# Side-chain swaps in a minibinder for a bacterial sulfurtransferase

The target is a bacterial sulfurtransferase, or possibly one domain of it.

Target sequence: DLVVVESDEDVLLYETGHIPGAVKIDWHTDLNDPDQRDYIDGEAFAELLGSKGIGRETTVVVYGDKNNWWAAYALWVFSLFGHEDVRLLDGGRAKWIAEDRALTTDETVVTPAEYPVVDRIDTEIRAYKDD

The binder is a helical minibinder of 81 residues.

Starting binder sequence: SSRFQELVERLIRFFQNGGEGDGDRELVELMREILRTLREMFENGEISFSEERELQRKLGRFFRAFASGDPAEAISIFYNQ

Folding the sequences together gives this model.
Amino acid sequence: DLVVVESDEDVLLYETGHIPGAVKIDWHTDLNDPDQRDYIDGEAFAELLGSKGIGRETTVVVYGDKNNWWAAYALWVFSLFGHEDVRLLDGGRAKWIAEDRALTTDETVVTPAEYPVVDRIDTEIRAYKDD
Amino acid sequence: SSRFQELVERLIRFFQNGGEGDGDRELVELMREILRTLREMFENGEISFSEERELQRKLGRFFRAFASGDPAEAISIFYNQ
């Protein structure tokens, strides 16, 4: 079970051509809470991944423009919520295009998956105060 | 810890150099090592769970600021507070 994710700085690039089957995750609007200028919480993360067809056991490969910087950001967010089988596509979008590999403008059809909320530890940890 | 500080300084230098070459592999390895080091610091009792979360949030803000072209803000996230 594998899902390819495109995450770009230029949000228009996905629609101009993406790896066949790739889903879009927007680093700014999907992965960040705009009011806090911080990443989303665990409930939003689970809803996002499920909506993109990603389950807890799914292998995720992320790529994007700008030397994979925003793909690397997505990888980091995935890792923070415990989705450890996340990988970066070597060379990102630029290398894929330079090697004349297939691109499509077709919309990716997604079958939503169930993704569990990863963590509810905050309340328990707050009950223990160190010195 | 000094290991964490070394890794953060490597990350800052990576972004200051523009991430040239085959740097995306090195970036991912560096990011994973930073996260691993924070977990070890929590597991060893060096930091609490909330301190680990705060450092993770700072790294996220650092990433976004640097990638968005504001390196002064990115650097200040780790050295001001």
């Amino acid at each position: 079970d594998l899902v390819v994710v495109e995450s770009d700085e230029d949000v228009l690039l996905y629609e101009t051509g993406h790896i066949p089957g790739a889903v879009k995750i927007d680093w700014h609007t999907d992965l960040n809470d705009p009011d806090q200028r911080d990443y989303i919480d665990g409930e939003a993360f689970a809803e996002l991944l499920g909506s993109k067809g990603i389950g807890r056991e799914t292998t995720v490969v992320v790529y994007g423009d700008k030397n994979n910087w925003w793909a690397a950001y997505a990888l980091w967010v995935f890792s923070l919520f415990g989705h450890e089988d996340v990988r970066l596509l070597d060379g990102g979008r630029a290398k894929w295009i330079a090697e004349d590999r297939a691109l499509t403008t077709d919309e990716t059809v997604v079958t939503p998956a169930e993704y569990p909320v990863v963590d509810r530890i905050d309340t328990e940890i707050r009950a223990y105060k160190d010195d | 810890s000094s290991r964490f500080q070394e890794l953060v300084e490597r990350l800052i230098r990576f972004f200051q150099n523009g991430g040239e070459g085959d740097g995306d592999r090195e970036l991912v390895e560096l990011m994973r090592e930073i996260l691993r080091t924070l977990r070890e610091m929590f597991e060893n009792g060096e930091i609490s769970f909330s301190e680990e979360r705060e450092l993770q949030r700072k790294l996220g803000r650092f990433f976004r600021a640097f990638a968005s072209g504001d390196p002064a803000e990115a650097i200040s996230i780790f050295y001001n507070q």

The site centres on a target helix that presents W69, W70, A72, Y73, L75, W76 and L80, bordered by a strand and polar loops. Every structure and binding outcome here is computed, and none has been checked by experiment. Each round makes its swaps in the parent, the best design so far.

## Round 1: D24L/Q56Y

What happens when polar residues in helices 2 and 3 become leucine and tyrosine? Predicted binding is much weaker. In the parent, D24 hydrogen-bonds to the target's N68 and rests against its L88, while Q56 lies against its L80. The variant has no reliable pose, and this round cannot divide the blame between the swaps. Both are dropped.

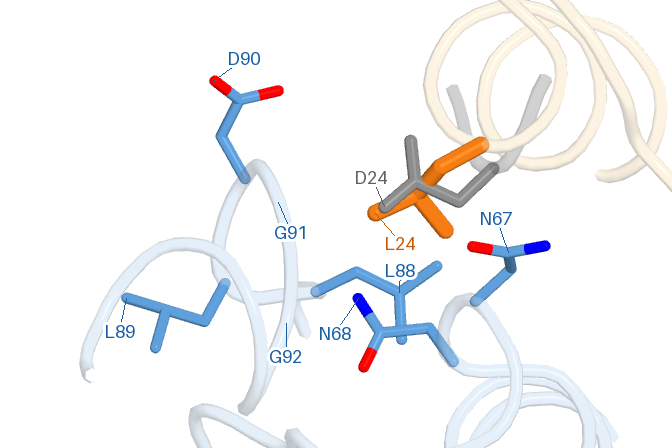
D24L near the target's N68, L88 and D90, with the old side chain gray, the new one orange and target residues blue. These views use one predicted model apiece and draw its polar contacts as dashes; a bond that most other predictions lack is treated as absent in the text.

## Round 2: Q56M

How does methionine fare at position 56 of helix 3? It is expected to reduce affinity, and the parent stays. Methionine might seem a natural neighbour for the target's L80, but the complex is no longer modelled with confidence. Glutamine's polar tip may matter here.

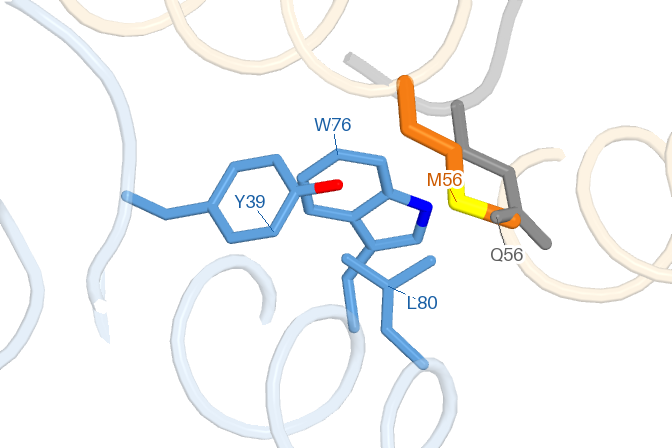
Q56M beside the target's Y39, W76 and L80.

## Round 3: G19N/S48A

What do these loop swaps do? Predicted binding is essentially unchanged, so neither is kept. G19 only grazes the target's W69, and N19 grazes its N67 and W69. Position 48 makes no lasting contact as serine or alanine.

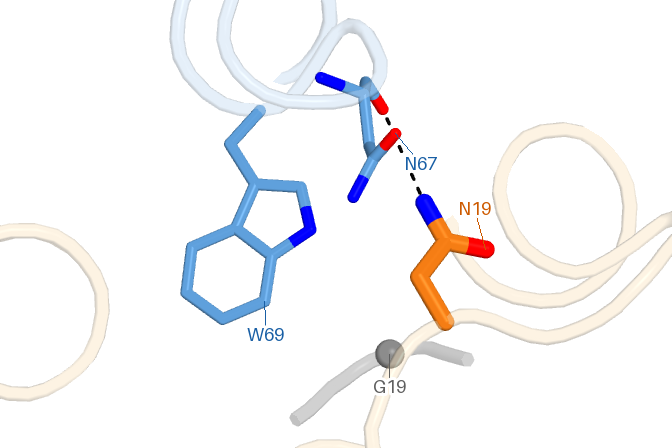
G19N near the target's N67 and W69.

## Round 4: Q56Y

What does tyrosine at position 56 do alone? The variant is predicted to bind more weakly and is set aside. Its pose is uncertain, but both larger, greasier replacements now suggest that the spot beside the target's L80 suits glutamine better. The loss is smaller than in round 1, so D24L probably added to that one.

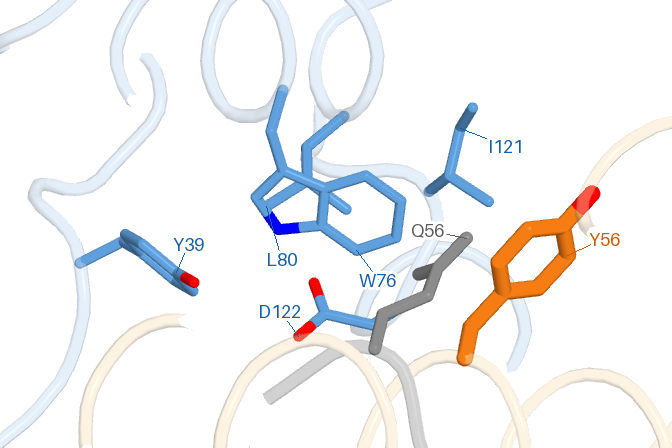
Q56Y with the target's Y39, W76, L80 and I121.

## Round 5: L27Y/R39M

How does helix 2 respond to this pair? The calculation disfavors it, and the parent stands. L27 sits against the target's A72, whereas R39 has no steady partner. Tyrosine may be too bulky for the space by A72, but the variant lacks a trustworthy pose and neither swap is isolated.

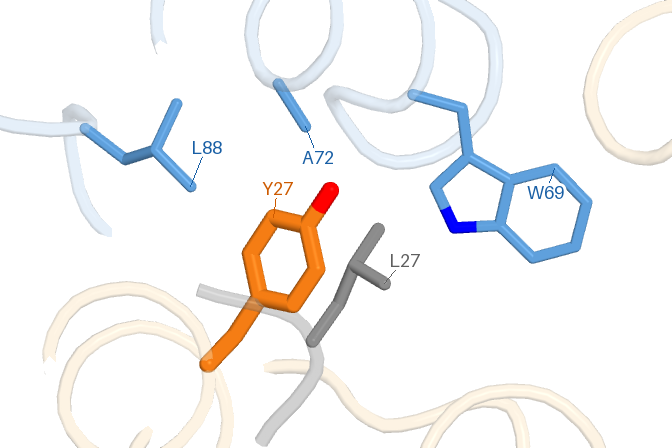
L27Y beside the target's W69, A72 and L88.

## Round 6: R32Y/R64L

What follows from replacing an arginine in each of helices 2 and 3? Predicted binding is weaker, so both arginines stay. R32 hydrogen-bonds to the backbone of the target's V86. R64 lies against the target's W27, N32, W70 and Y73, hydrogen-bonding to N32, Y73 and the R37 backbone. Leucine cannot make those bonds, though no dependable pose shows what takes their place.

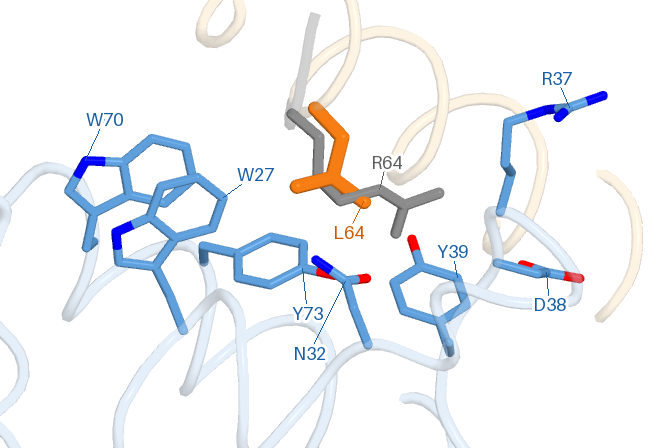
R64L among the target's W27, N32, R37, W70 and Y73.

## Round 7: R32Y

And the helix 2 swap by itself? It too is expected to reduce affinity and is discarded. The pose is again doubtful, but a stiff ring plausibly cannot reach the target's V86 backbone as flexible arginine does. Because this swap is costly alone, round 6 says little about R64L.

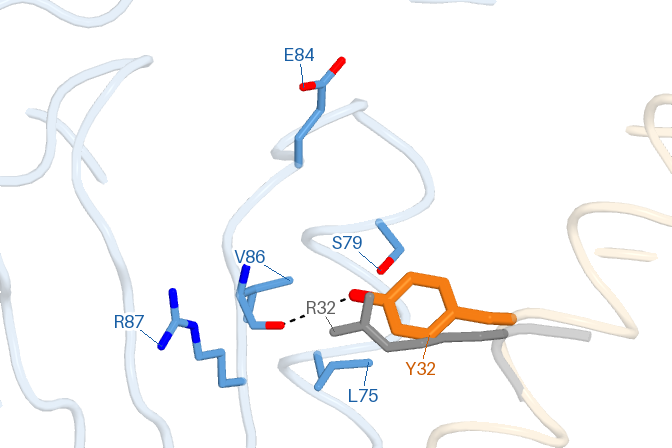
R32Y near the target's S79, E84 and V86.

## Round 8: M31A

What if this helix 2 methionine shrinks to alanine? The design is predicted to bind more weakly, and M31 stays. Methionine reaches the target's A72 and W76. Alanine probably leaves a gap over that nonpolar surface, although the variant cannot be placed with confidence.

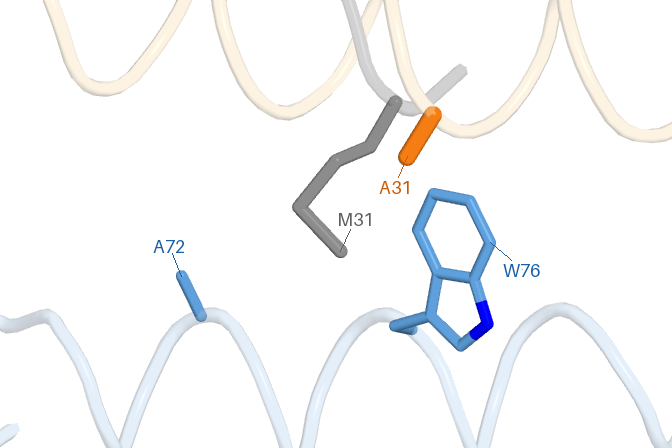
M31A opposite the target's A72 and W76.

## Round 9: D24T/R25A

What comes of removing these adjacent charges from helix 2? Expected affinity stays about level, and the parent is retained. T24 keeps the contact with the target's L88 but loses the hydrogen bond to its N68, and position 25 has no steady contact either way. Elsewhere, binder E52 gains a salt bridge to the target's R120, and binder R64 leaves the target's W27. The N68 bond seems dispensable, or its loss is offset.

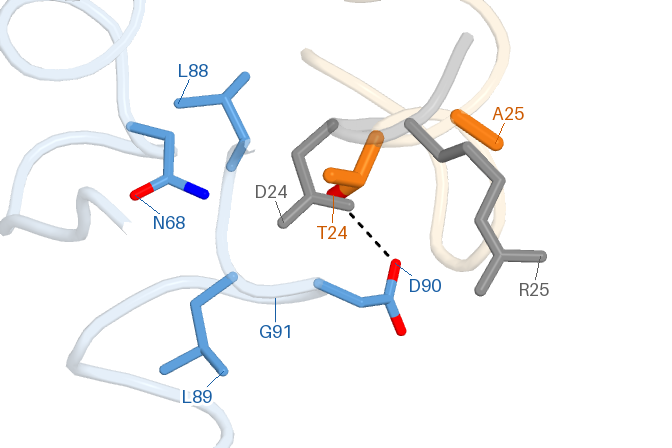
D24T/R25A near the target's N68, L88 and D90, with the old binder laid onto the new pose.

## Round 10: E43R/L59M

How does a charge reversal in helix 2 fare alongside methionine in helix 3? The pair is expected to enhance affinity and becomes the parent. Position 43 makes no steady contact before or after, and M59 meets the target's W76 as leucine did. Binder F63 now joins it on W76, and binder Q56 hydrogen-bonds to the target's R120, although binder R53 also nears that like charge. Flexible methionine may improve packing around the tryptophan, but neither swap can be credited alone.

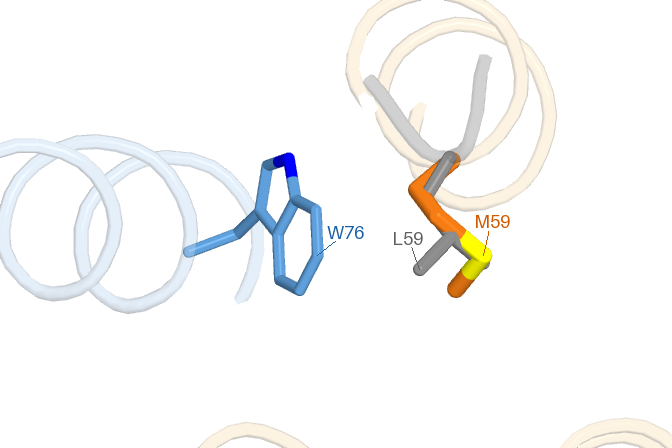
L59M against the target's W76.

## Round 11: F15Y

What does adding a hydroxyl to this helix 1 ring do? Predicted binding is stronger, and Y15 is carried forward. Both rings rest on the target's W69, so the local contact does not explain the gain. Farther away, binder F42 now meets the target's I121 and R126, while binder D24 approaches the like-charged target D90. A subtle reseating may be responsible.

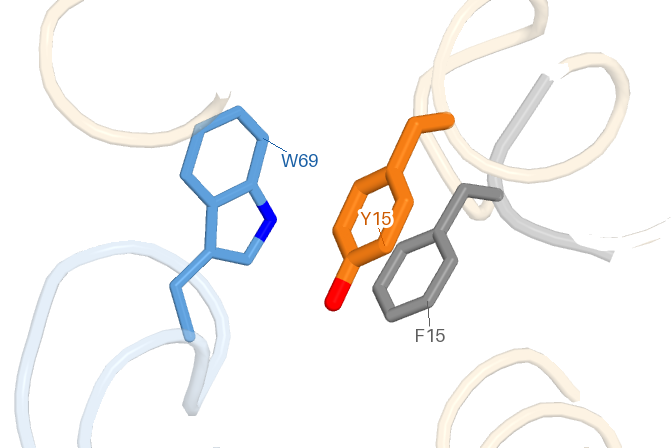
F15Y against the target's W69.

## Round 12: E52D/F63Y

What is the effect of these chemically conservative swaps in helix 3? The variant is predicted to bind far more weakly, so the parent stays. E52 had lain against the target's I121, but the shorter D52 has no steady partner. F63 had rested on the target's Y73 and W76, whereas Y63 meets its W69 in a shifted pose. Binder L35 loses the target's L80, and binder R39 loses its bonds to the target's L80 and R120 backbone. A hydroxyl may fit poorly in this aromatic cluster, though either swap could be responsible.

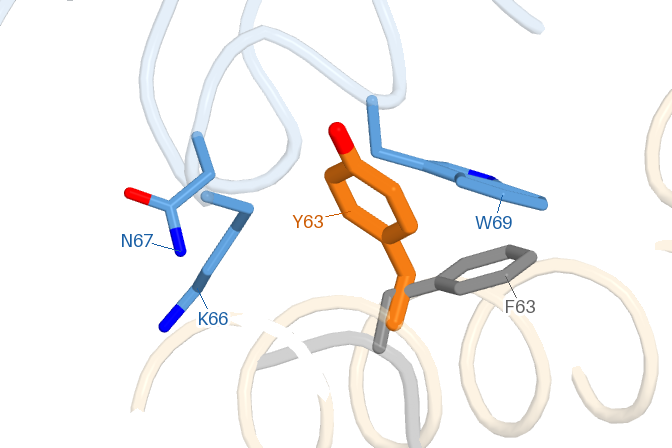
F63Y near the target's K66, N67 and W69, with the old binder laid onto the new pose.

## Round 13: L35A

What happens when this helix 2 leucine is trimmed? The swap is expected to reduce affinity sharply and is dropped. L35 covers the target's W76, S79 and L80. The variant has no convincing pose, but the loss fits the removal of a central hydrophobic anchor.

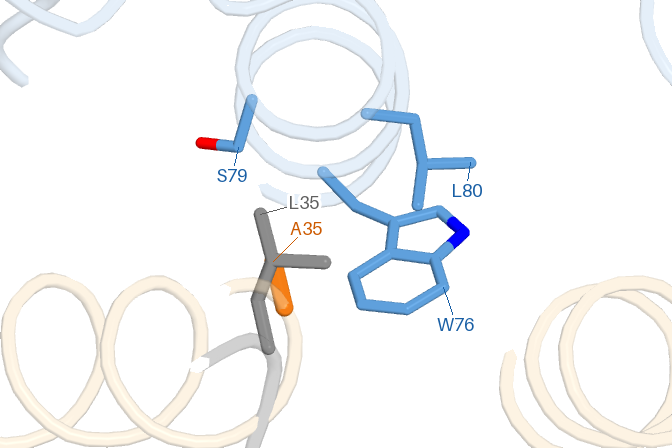
L35A opposite the target's W76, S79 and L80.

## Round 14: R53S/R64Y

How does helix 3 respond to exchanging these arginines? The calculation strongly disfavors the pair, and the parent remains. R53 had lain against the target's R120 and I121, while S53 only brushes its W27 and H28. Y64 meets the target's K66, giving up arginine's packing on W27, W70 and Y73 and its bonds to N32 and Y73. The pose shifts, and binder D24, I34 and L35 lose contacts too. Any benefit from easing repulsion with R120 is apparently outweighed, but the swaps cannot be separated.

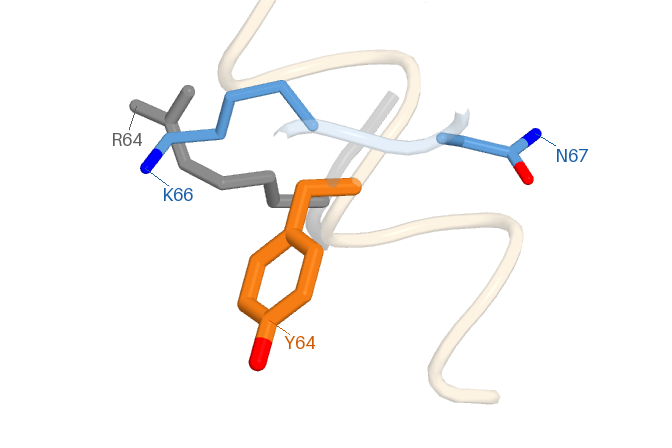
R64Y near the target's K66 and N67, with the old binder laid onto the new pose.

## Round 15: F49R/E52Y

What if helix 3 trades a ring for a charge, and a charge for a ring? This design is predicted to bind more tightly and becomes the parent. F49 had touched the target's I121 and T123. R49 keeps I121 and adds a salt bridge to the target's D122, while Y52 takes over glutamate's contact with I121. Binder R39 trades its bond to the target's R120 backbone for one to the S79 backbone, and binder F42 and R43 lose peripheral contacts. The pair plausibly suits a loop that sets an acid beside a hydrophobic residue, though the credit is shared.

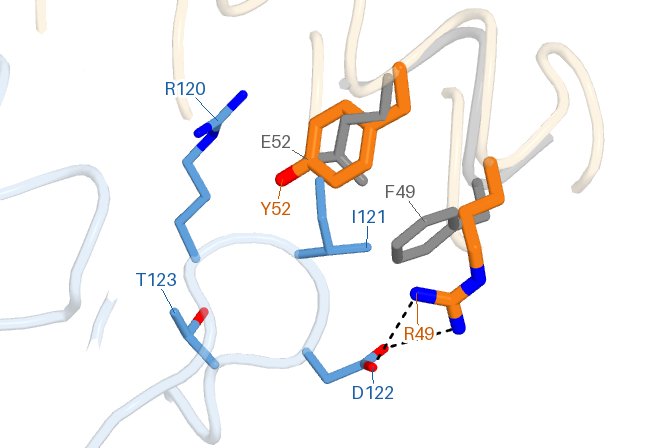
F49R/E52Y beside the target's R120, I121, D122 and T123.

## Round 16: L35D

How does an acid fare at position 35 of helix 2? Predicted binding is weaker, and leucine stays. D35 still touches the target's W76, but loses its S79 and L80 and sits near its negatively charged E84. The pose shifts, moving binder F42, R49 and R53 off the target's I121. As with alanine, the likely problem is lost hydrophobic bulk, here joined by repulsion.

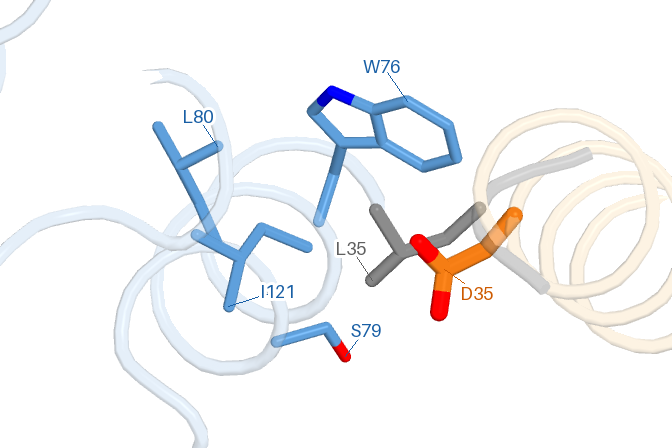
L35D near the target's W76, S79, L80 and I121.

## Round 17: L27I

What changes when this helix 2 leucine becomes its isomer? Predicted affinity hardly moves, so L27 is kept. Both side chains rest on the target's A72, which seems to accept either shape.

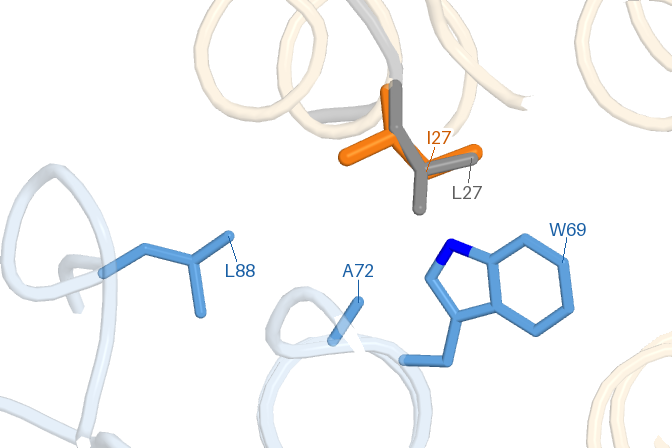
L27I beside the target's W69, A72 and L88.

## Round 18: M31L/Y52L

What do leucines at these positions in helices 2 and 3 do? The calculation rates the variant about equal to the parent, which stays. L31 keeps the target's W76 but loses its A72, and L52 meets its I121 as tyrosine did. Binder F62 and F63 gain contact with the target's W69, while binder R64 leaves the target's W70 and binder A67 loses its backbone bond to the target's K66. These changes may cancel out.

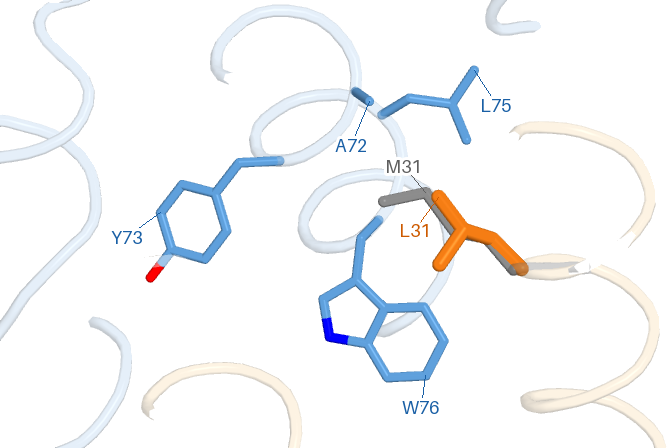
M31L beside the target's A72, Y73, L75 and W76.

## What this target wants from a binder

The best design comes from round 15 and carries F15Y/E43R/F49R/E52Y/L59M. Its interface is confidently modelled, and it is predicted to bind far more tightly than the starting design.

Final binder sequence: SSRFQELVERLIRFYQNGGEGDGDRELVELMREILRTLREMFRNGEISRSEYRELQRKMGRFFRAFASGDPAEAISIFYNQ

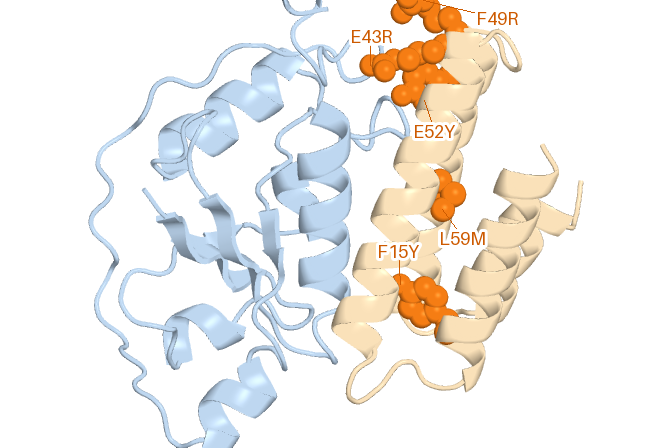
The whole final complex, with the target pale blue, the binder pale orange and side chains that differ from the start as orange spheres.

The predictions favor a hydrophobic face against the target's central helix. Binder L35, methionine or leucine at 31, M59 and F63 surround the target's W76. Leucine or isoleucine at binder position 27 covers the target's A72, and tyrosine at 15 is preferred to phenylalanine against its W69.

Around that core, they favor long polar side chains: binder R32 at the target's V86 backbone, Q56 by its L80 and R120, and R64 reaching its N32 and Y73. At the target's I121 and D122, binder R49 works with tyrosine or leucine at 52. Binder positions 19, 25 and 48 appear tolerant.

The calculations argue against alanine at binder position 31 or 35, aspartate at 35, tyrosine at 32, and methionine or tyrosine at 56. D24L, L27Y, R39M, E52D, R53S, F63Y, R64L and R64Y also call for caution, although each appears only within a disfavored pair.